Target, the GIY-YIG domain-containing protein from Parcubacteria group: MHFVYIIQHTQNKQIYIGCTNDLERRLFEHNIGQTTATHRISGEWVLRYAEMYIDRQNALARENKLKHHGSAKQKLLKRIQKSLL

Starting binder, a minibinder of 94 residues: QNLPELDIEIDEKGKITVRVYGKDKDDNELEIVFTNSDPEKYSQKEALIEGLEGAMKMLEVYAKTEIKDEKEREKVLKFWNEKLKNQIERVKKQ

Predicted starting complex, target first:
Amino acid sequence: MHFVYIIQHTQNKQIYIGCTNDLERRLFEHNIGQTTATHRISGEWVLRYAEMYIDRQNALARENKLKHHGSAKQKLLKRIQKSLL
Amino acid sequence: QNLPELDIEIDEKGKITVRVYGKDKDDNELEIVFTNSDPEKYSQKEALIEGLEGAMKMLEVYAKTEIKDEKEREKVLKFWNEKLKNQIERVKKQ
Repeated sequence: MHFVYIIQHTQNKQIYIGCTNDLERRLFEHNIGQTTATHRISGEWVLRYAEMYIDRQNALARENKLKHHGSAKQKLLKRIQKSLL
Repeated sequence: QNLPELDIEIDEKGKITVRVYGKDKDDNELEIVFTNSDPEKYSQKEALIEGLEGAMKMLEVYAKTEIKDEKEREKVLKFWNEKLKNQIERVKKQ
């Protein structure tokens, strides 16, 4: 099982989009600052959205689309905006 | 604060949509979407079972981050797990 996820920092409201096969471990890593993308702003990252994929390549393609195609990202963020802080 | 509700929808093509929503003081909701993008690679039954099991794992992670009171978290997880396990058993009997 592969997850395309959105986490948000509760203090500065910053959003990060990622992909993992172990969501709990990845959230822990983000919160202790052991990831390249979130190491500067450790602690208080919370899960706000996730999509589940059986196929790894489909999960990676979705992550890539959300990170590199602003219209897909904005469409998703509008759809889940009540879930964001 | 009211605990989040769980809604599980399964369409004709075997796409699972799990929605977690409730009415906290800020009216927050989550959308959790499962998609079985390659149903031809997997039997629809296998894809559905794995997806429901994945939803259970994802909801466990959500509860740990959003429900701080341990007693409330355990209640919610028990309720969600019972719902999802019942769906898994129904699929297995098909």

GIY-YIG domains are best known as the catalytic modules of certain DNA-cutting enzymes. The structures here are computer models, and every statement about binding is a prediction drawn from them, not a laboratory measurement.

In the modelled starting complex, the binder covers a target strand running through Arg48, Tyr49, Ala50 and Met52, together with Met1, Phe3, Ile54 and Asp55, the helix residues Leu23 and Glu24, and the chain end near Lys82 and Ser83. It does so with two elements. Its third strand pairs backbone to backbone with the target strand, through Val33 to Ala50 and Thr35 to Met52. Its first helix lays Met58 over Phe3, Leu23, Ala50 and Met52, while Lys64 and Glu66 form salt bridges with Glu24 and Arg48. In the loop between them, Lys41 forms a salt bridge with Asp55 and Tyr42 rests on Ile54. This design is the first template.

Trial 1: E50L

With the mutation E50L, predicted affinity is lower, and the template stays. Glu50 is on the binder's first helix, where it leans against the target's Met1. The variant's modelled complex is too uncertain to show what Leu50 touches. Leucine is a greasy side chain beside a greasy methionine, so it might have been expected to suit the spot; the contacts do not explain the loss.

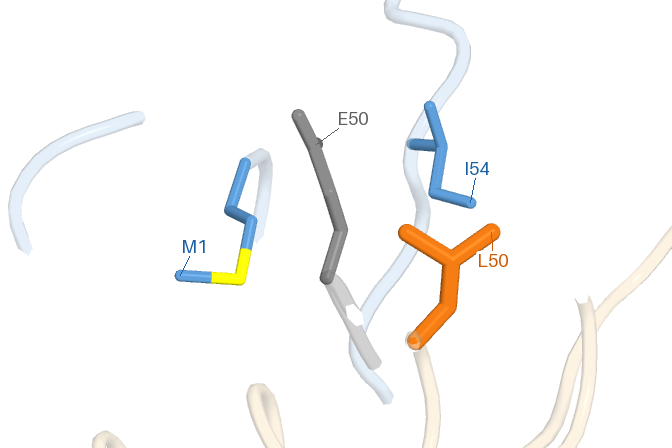
Close-up of E50L near target residues Met1 and Ile54, with the old side chain in gray, the new one in orange and the target's residues in blue. These views use one predicted model apiece and draw its polar contacts as dashes; the description keeps to bonds found in a majority of the models.

Trial 2: F34Y + T35V

The pair F34Y + T35V is predicted to impair binding, so the template is unchanged. Both residues sit on the third strand. In the template Phe34 only grazes Met52 of the target, while Thr35 pairs with Met52 through the backbone. No reliable contacts can be read for the replacements. One swap adds a hydroxyl and the other removes one, and since they are made together, the loss cannot be assigned to either.

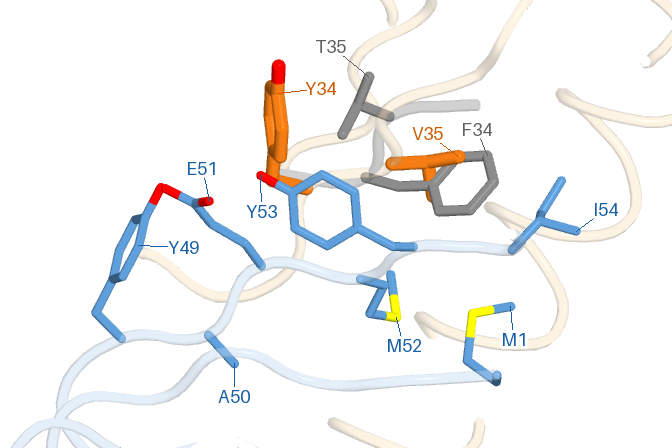
Close-up of F34Y and T35V beside target residues Tyr49 to Ile54 and Met1.

Trial 3: D27S + Y42V

Predicted affinity falls with D27S + Y42V, and the template carries on as before. Asp27, in a loop, has no lasting contact with the target. Tyr42, in another loop, covers Ile54. The variant's placement is unsettled, so the fate of that contact is unknown. Valine is smaller than tyrosine and probably covers less of Ile54, though the trial does not separate this from the change at position 27.

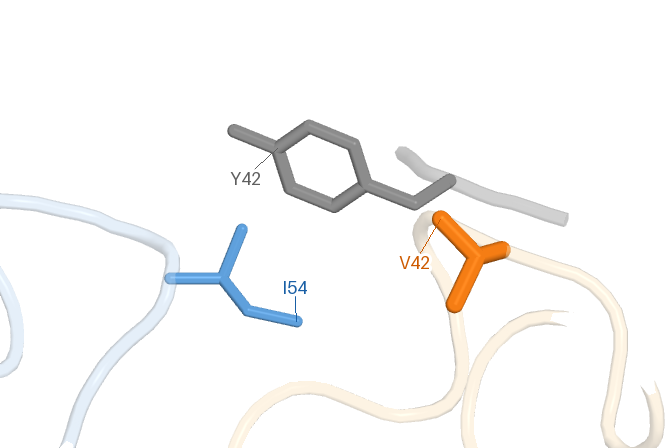
Close-up of Y42V at target residue Ile54.

Trial 4: M58N

M58N gives a lower predicted affinity and is not carried forward. Met58 sits mid-helix and fills a greasy patch made by the target's Phe3, Leu23, Ala50 and Met52. The model offers no dependable view of Asn58 in its place. A likely reason for the drop is polarity: asparagine's amide is poorly matched to such nonpolar surroundings.

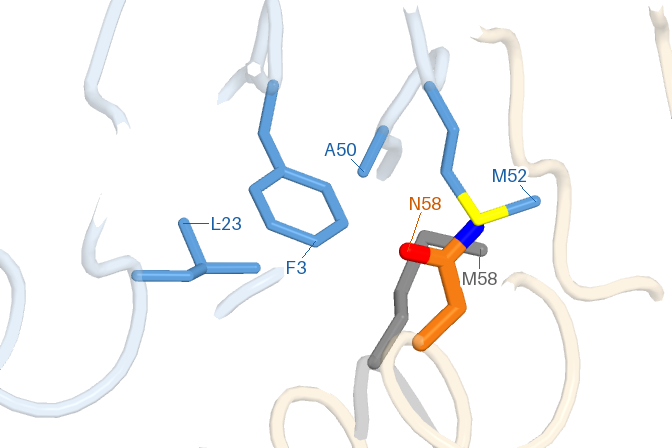
Close-up of M58N, with the variant laid onto the earlier design's pose, near target residues Phe3, Leu23, Ala50 and Met52.

Trial 5: D38N

For D38N, predicted affinity is lower again, leaving the template in place. Asp38 is a loop residue that lies loosely near the target's Asp55 and Asn58. Asparagine is almost the same size but uncharged, which should ease any repulsion from Asp55. The prediction goes the other way, and with no trustworthy pose for the variant, the contacts leave this unexplained.

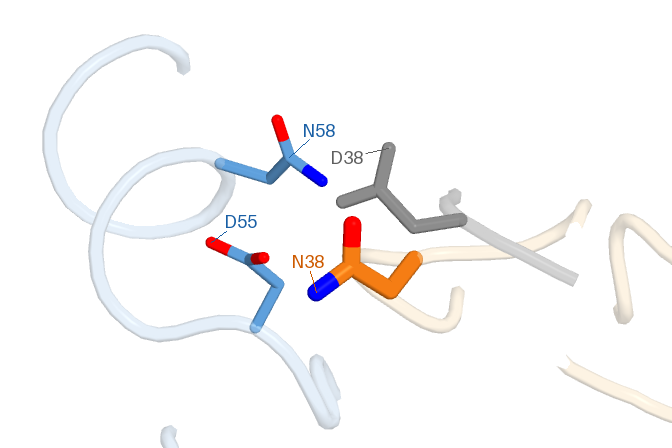
Close-up of D38N, with the variant laid onto the earlier design's pose, near target residues Asp55 and Asn58.

Trial 6: T35S

T35S sends predicted affinity down sharply, and the template is kept. Thr35, on the third strand, holds Met52 of the target by a backbone-to-backbone hydrogen bond. Serine keeps the hydroxyl and loses only a methyl group, and it has a backbone able to make the same bond. The modelled complex nevertheless becomes unsure, and the listed contacts do not account for so large a fall.

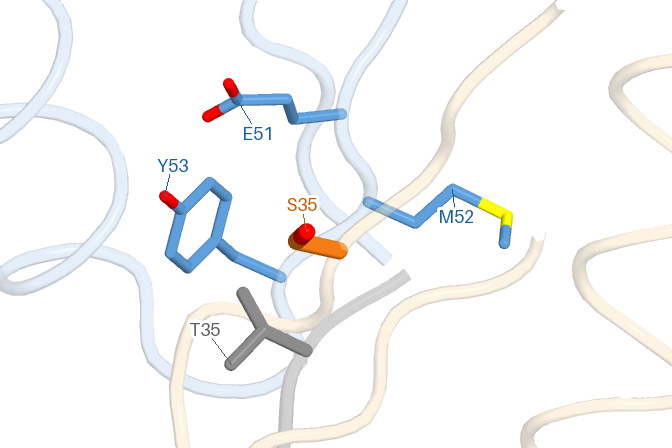
Close-up of T35S, with the variant laid onto the earlier design's pose, near target residues Glu51, Met52 and Tyr53.

Trial 7: A55E

The mutation A55E is predicted to impair binding; the template does not change. Ala55 is a small residue on the first helix, resting against the target's Met52. Contacts for Glu55 cannot be read with confidence. Glutamate puts a negative charge next to a nonpolar side chain, and that mismatch may be what costs affinity.

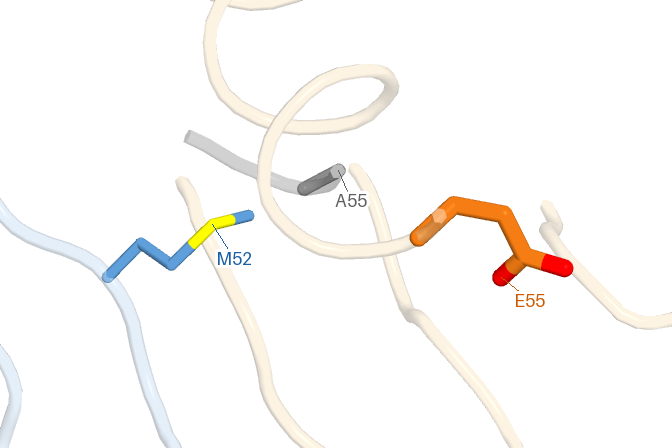
Close-up of A55E, with the variant laid onto the earlier design's pose, near target residue Met52.

Trial 8: G51A

With G51A, predicted affinity drops by a large margin, so the template remains. Gly51, on the first helix, comes only lightly near Met1 and Met52 of the target. Alanine adds a single methyl group, yet the model no longer settles on a clear arrangement. Perhaps there is little spare room here, although such light contacts make this a tentative reading.

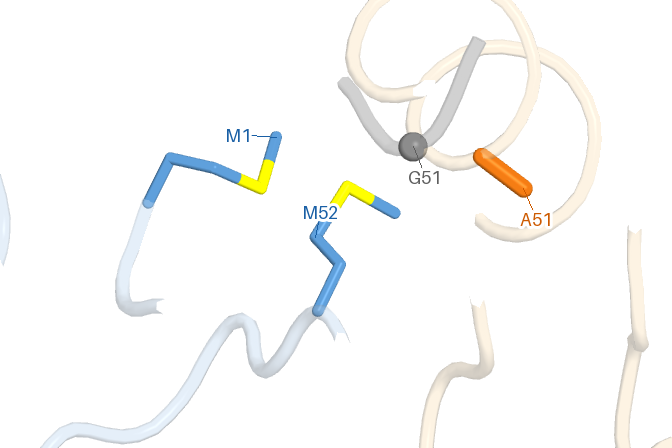
Close-up of G51A near target residues Met1 and Met52.

Trial 9: G54I

G54I leaves predicted affinity about the same, and the template is retained. Gly54 is one helical turn from Gly51 and skims Met1, Phe3 and Met52. Ile54 of the binder still only skims Met1 and Met52, but the whole binder shifts. Thr35 loses its backbone bond to Met52, Tyr42 leaves the target's Ile54, and Met58 leaves Phe3. In exchange, Glu31 pairs with Ala50 through the backbone and Glu29 reaches Ser83, while Arg19 ends up near the like-charged Arg79. These gains and losses may roughly cancel.

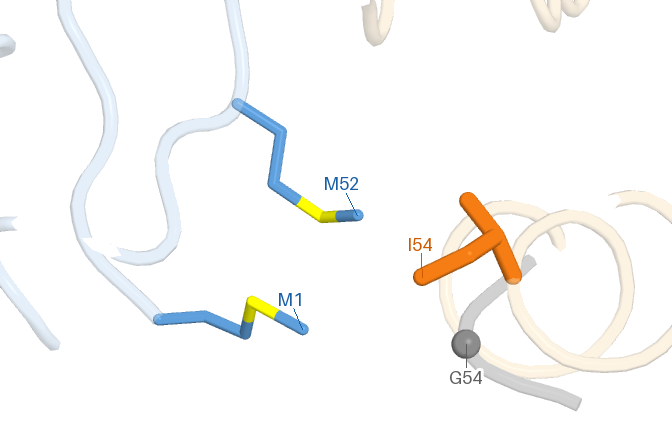
Close-up of G54I, with the old binder laid onto the new pose, near target residues Met1 and Met52.

Trial 10: E66Y

Predicted affinity is lower with E66Y, which is therefore dropped. Glu66, further along the first helix, forms a salt bridge with the target's Arg48. The variant yields no firm picture of Tyr66. Tyrosine has no negative charge to offer, so losing that salt bridge is the simplest explanation.

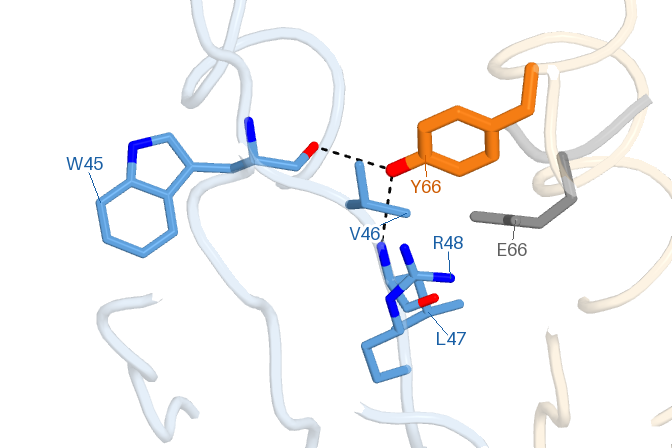
Close-up of E66Y near target residues Trp45, Val46, Leu47 and Arg48.

Trial 11: N28I + A55F

N28I + A55F raises predicted affinity by a large margin and becomes the new template. Asn28, in the loop leading into the third strand, has no lasting contact before; Ile28 lies against Ser83 and also bonds to it through its own backbone. At position 55, the larger phenylalanine keeps the contact with Met52. The strand's pairing changes too: Glu29 and Glu31 now bond with Arg48, and Leu30 covers Leu47, while Thr35 lets go of Met52 and Val61 of Leu23. Added nonpolar surface at both positions may contribute, but the trial cannot say which mutation matters more.

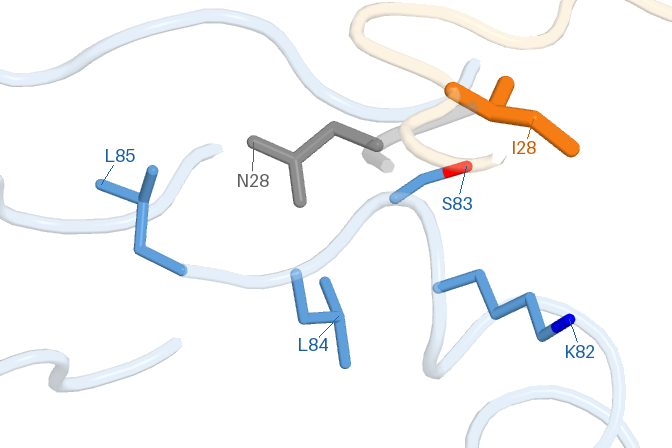
Close-up of N28I near target residues Lys82, Ser83, Leu84 and Leu85.

Trial 12: L30D

Against the new template, L30D makes predicted affinity much lower and is set aside. Leu30, on the third strand, covers the target's Leu47 and the side of Arg48. Asp30 has no well-defined place in the model. Aspartate is shorter and charged, so it probably cannot replace leucine's greasy contact with Leu47, even with Arg48 close by.

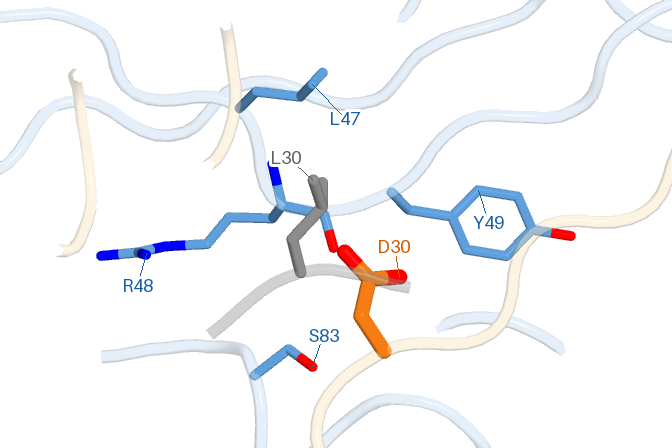
Close-up of L30D near target residues Leu47, Arg48, Tyr49 and Ser83.

Trial 13: I28Y

I28Y is predicted to improve binding, and it joins the template alongside Phe55. Ile28 touches Ser83 and bonds to it through the backbone. Tyr28 keeps the touch but not the hydrogen bond, while its neighbor Asp27 now lies against Lys82. The broader aromatic side chain may cover this chain end better than isoleucine does, enough to outweigh the lost bond.

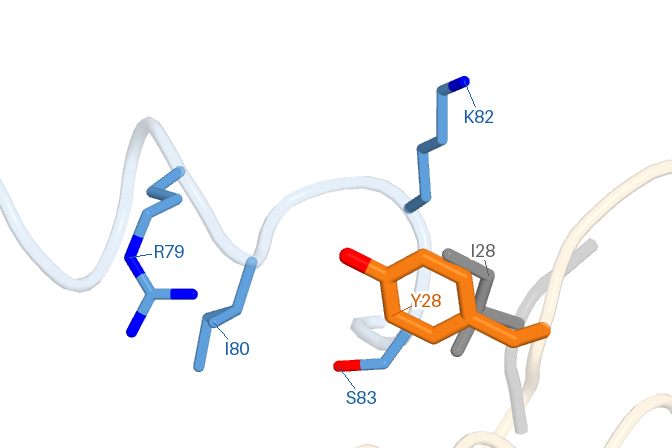
Close-up of I28Y near target residues Arg79, Ile80, Lys82 and Ser83.

Trial 14: Y28G + L30E

Y28G + L30E sharply reduces predicted affinity, and the template stands. Before the change, Tyr28 covers Ser83 and Leu30 covers Leu47 and Arg48. Afterwards the model gives no dependable contacts for either position. Glycine has no side chain to cover anything, and glutamate brings charge to a greasy contact. Both could hurt, but their shares cannot be separated.

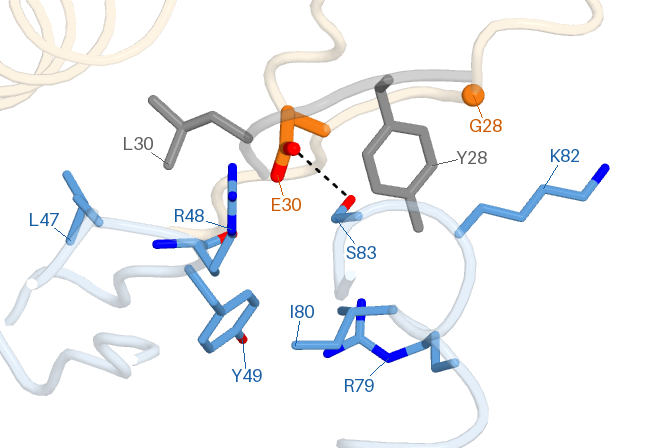
Close-up of Y28G and L30E near target residues Leu47, Arg48, Tyr49, Lys82 and Ser83.

Trial 15: V33I

Predicted affinity is essentially unchanged by V33I, and the template is not replaced. Val33 is in the middle of the third strand, touching Tyr49 and pairing through its backbone with Ala50 and Met52. Ile33 does all of this too. The extra carbon adds no new contact, which fits the flat result.

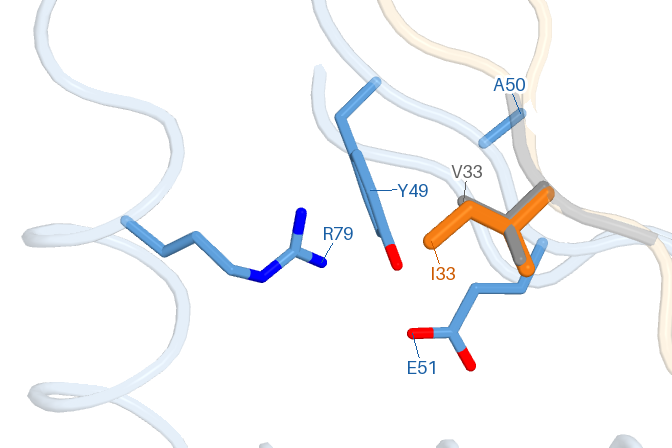
Close-up of V33I near target residues Tyr49, Ala50, Glu51 and Arg79.

Trial 16: E31L + Y42R

E31L + Y42R is predicted to impair binding, so neither mutation is kept. Glu31, on the third strand, pairs with Arg48 and Ala50 through the backbone, touches Tyr49 and forms a salt bridge with Arg79. Leu31 keeps everything but the salt bridge. In the loop, Arg42 still covers Ile54 but lacks the hydrogen bond that Tyr42 makes to Asp55. Around them, Val33 leaves Tyr49 as Leu30 reaches it, Ser37 takes over from Asp38 in bonding to Asn58, and Lys15 comes near the like-charged Arg79. The two lost polar contacts offer a plausible reason, though not a way to weigh one mutation against the other.

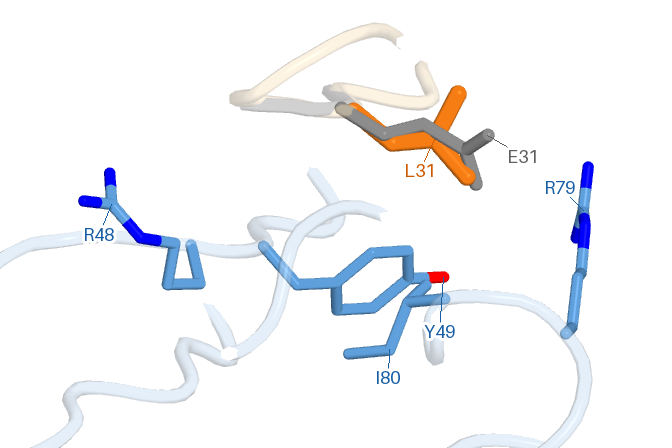
Close-up of E31L near target residues Arg48, Tyr49, Arg79 and Ile80.

Trial 17: M58G

M58G gives a higher predicted affinity and enters the template. Met58 covers Phe3, Leu23, Leu47, Ala50 and Met52, whereas Gly58 merely brushes the first three. Nearby residues take up some of the work: Lys57 now lies on Phe3, Val61 on Leu23, and Tyr42 on Asp55. Glu29 loses its backbone bond to Arg48, and Tyr62 its contact with Leu47. Removing the bulky side chain may let these neighbors settle closer. Asn58 fared worse in the earlier template, perhaps because it brought a polar group instead of simply leaving space.

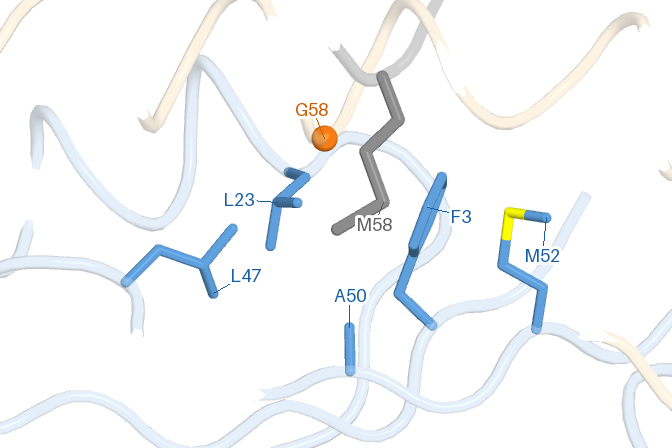
Close-up of M58G near target residues Phe3, Leu23, Leu47, Ala50 and Met52.

The best design

The best design carries N28Y, A55F and M58G relative to the start, and its predicted affinity is much higher: QNLPELDIEIDEKGKITVRVYGKDKDDYELEIVFTNSDPEKYSQKEALIEGLEGFMKGLEVYAKTEIKDEKEREKVLKFWNEKLKNQIERVKKQ

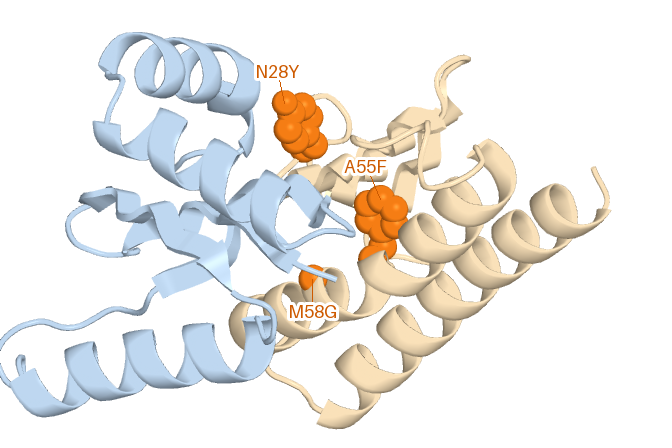
The whole final complex, with the target in pale blue, the binder in pale orange and the side chains that differ from the start as orange spheres.

What this target wants from a binder

The predictions favor a binder strand laid along Arg48 to Met52, with a helix beside it over Phe3, Leu23 and Met52. On the strand, position 30 needs a greasy side chain against Leu47: aspartate there is heavily penalized, and glutamate fails in company with Y28G. Position 33 accepts valine or isoleucine equally. Thr35 is best left alone, although the contacts do not show why.

At position 28, by the target's Ser83, a broad aromatic side chain is favored, with tyrosine ahead of isoleucine. On the helix, position 55 appears to suit a nonpolar residue facing Met52; glutamate is disfavored, and phenylalanine appears in a much better design, though only together with N28I. Position 58 does better empty than filled by methionine once Phe55 and Tyr28 are present, and asparagine is disfavored in the starting design. Gly51 should stay glycine.

Charges are worth matching at the edges: Glu66 with Arg48, Lys64 with Glu24, Lys41 with Asp55, and probably Glu31 with Arg79. Only the first of these is tested by a mutation of its own. Tyr42 also looks worth keeping for Ile54 and Asp55, since both trials that replace it do worse, each alongside a second mutation. Above all, the predictions advise against putting charged or polar groups where the target is greasy, and against giving up a salt bridge for a side chain that cannot form one.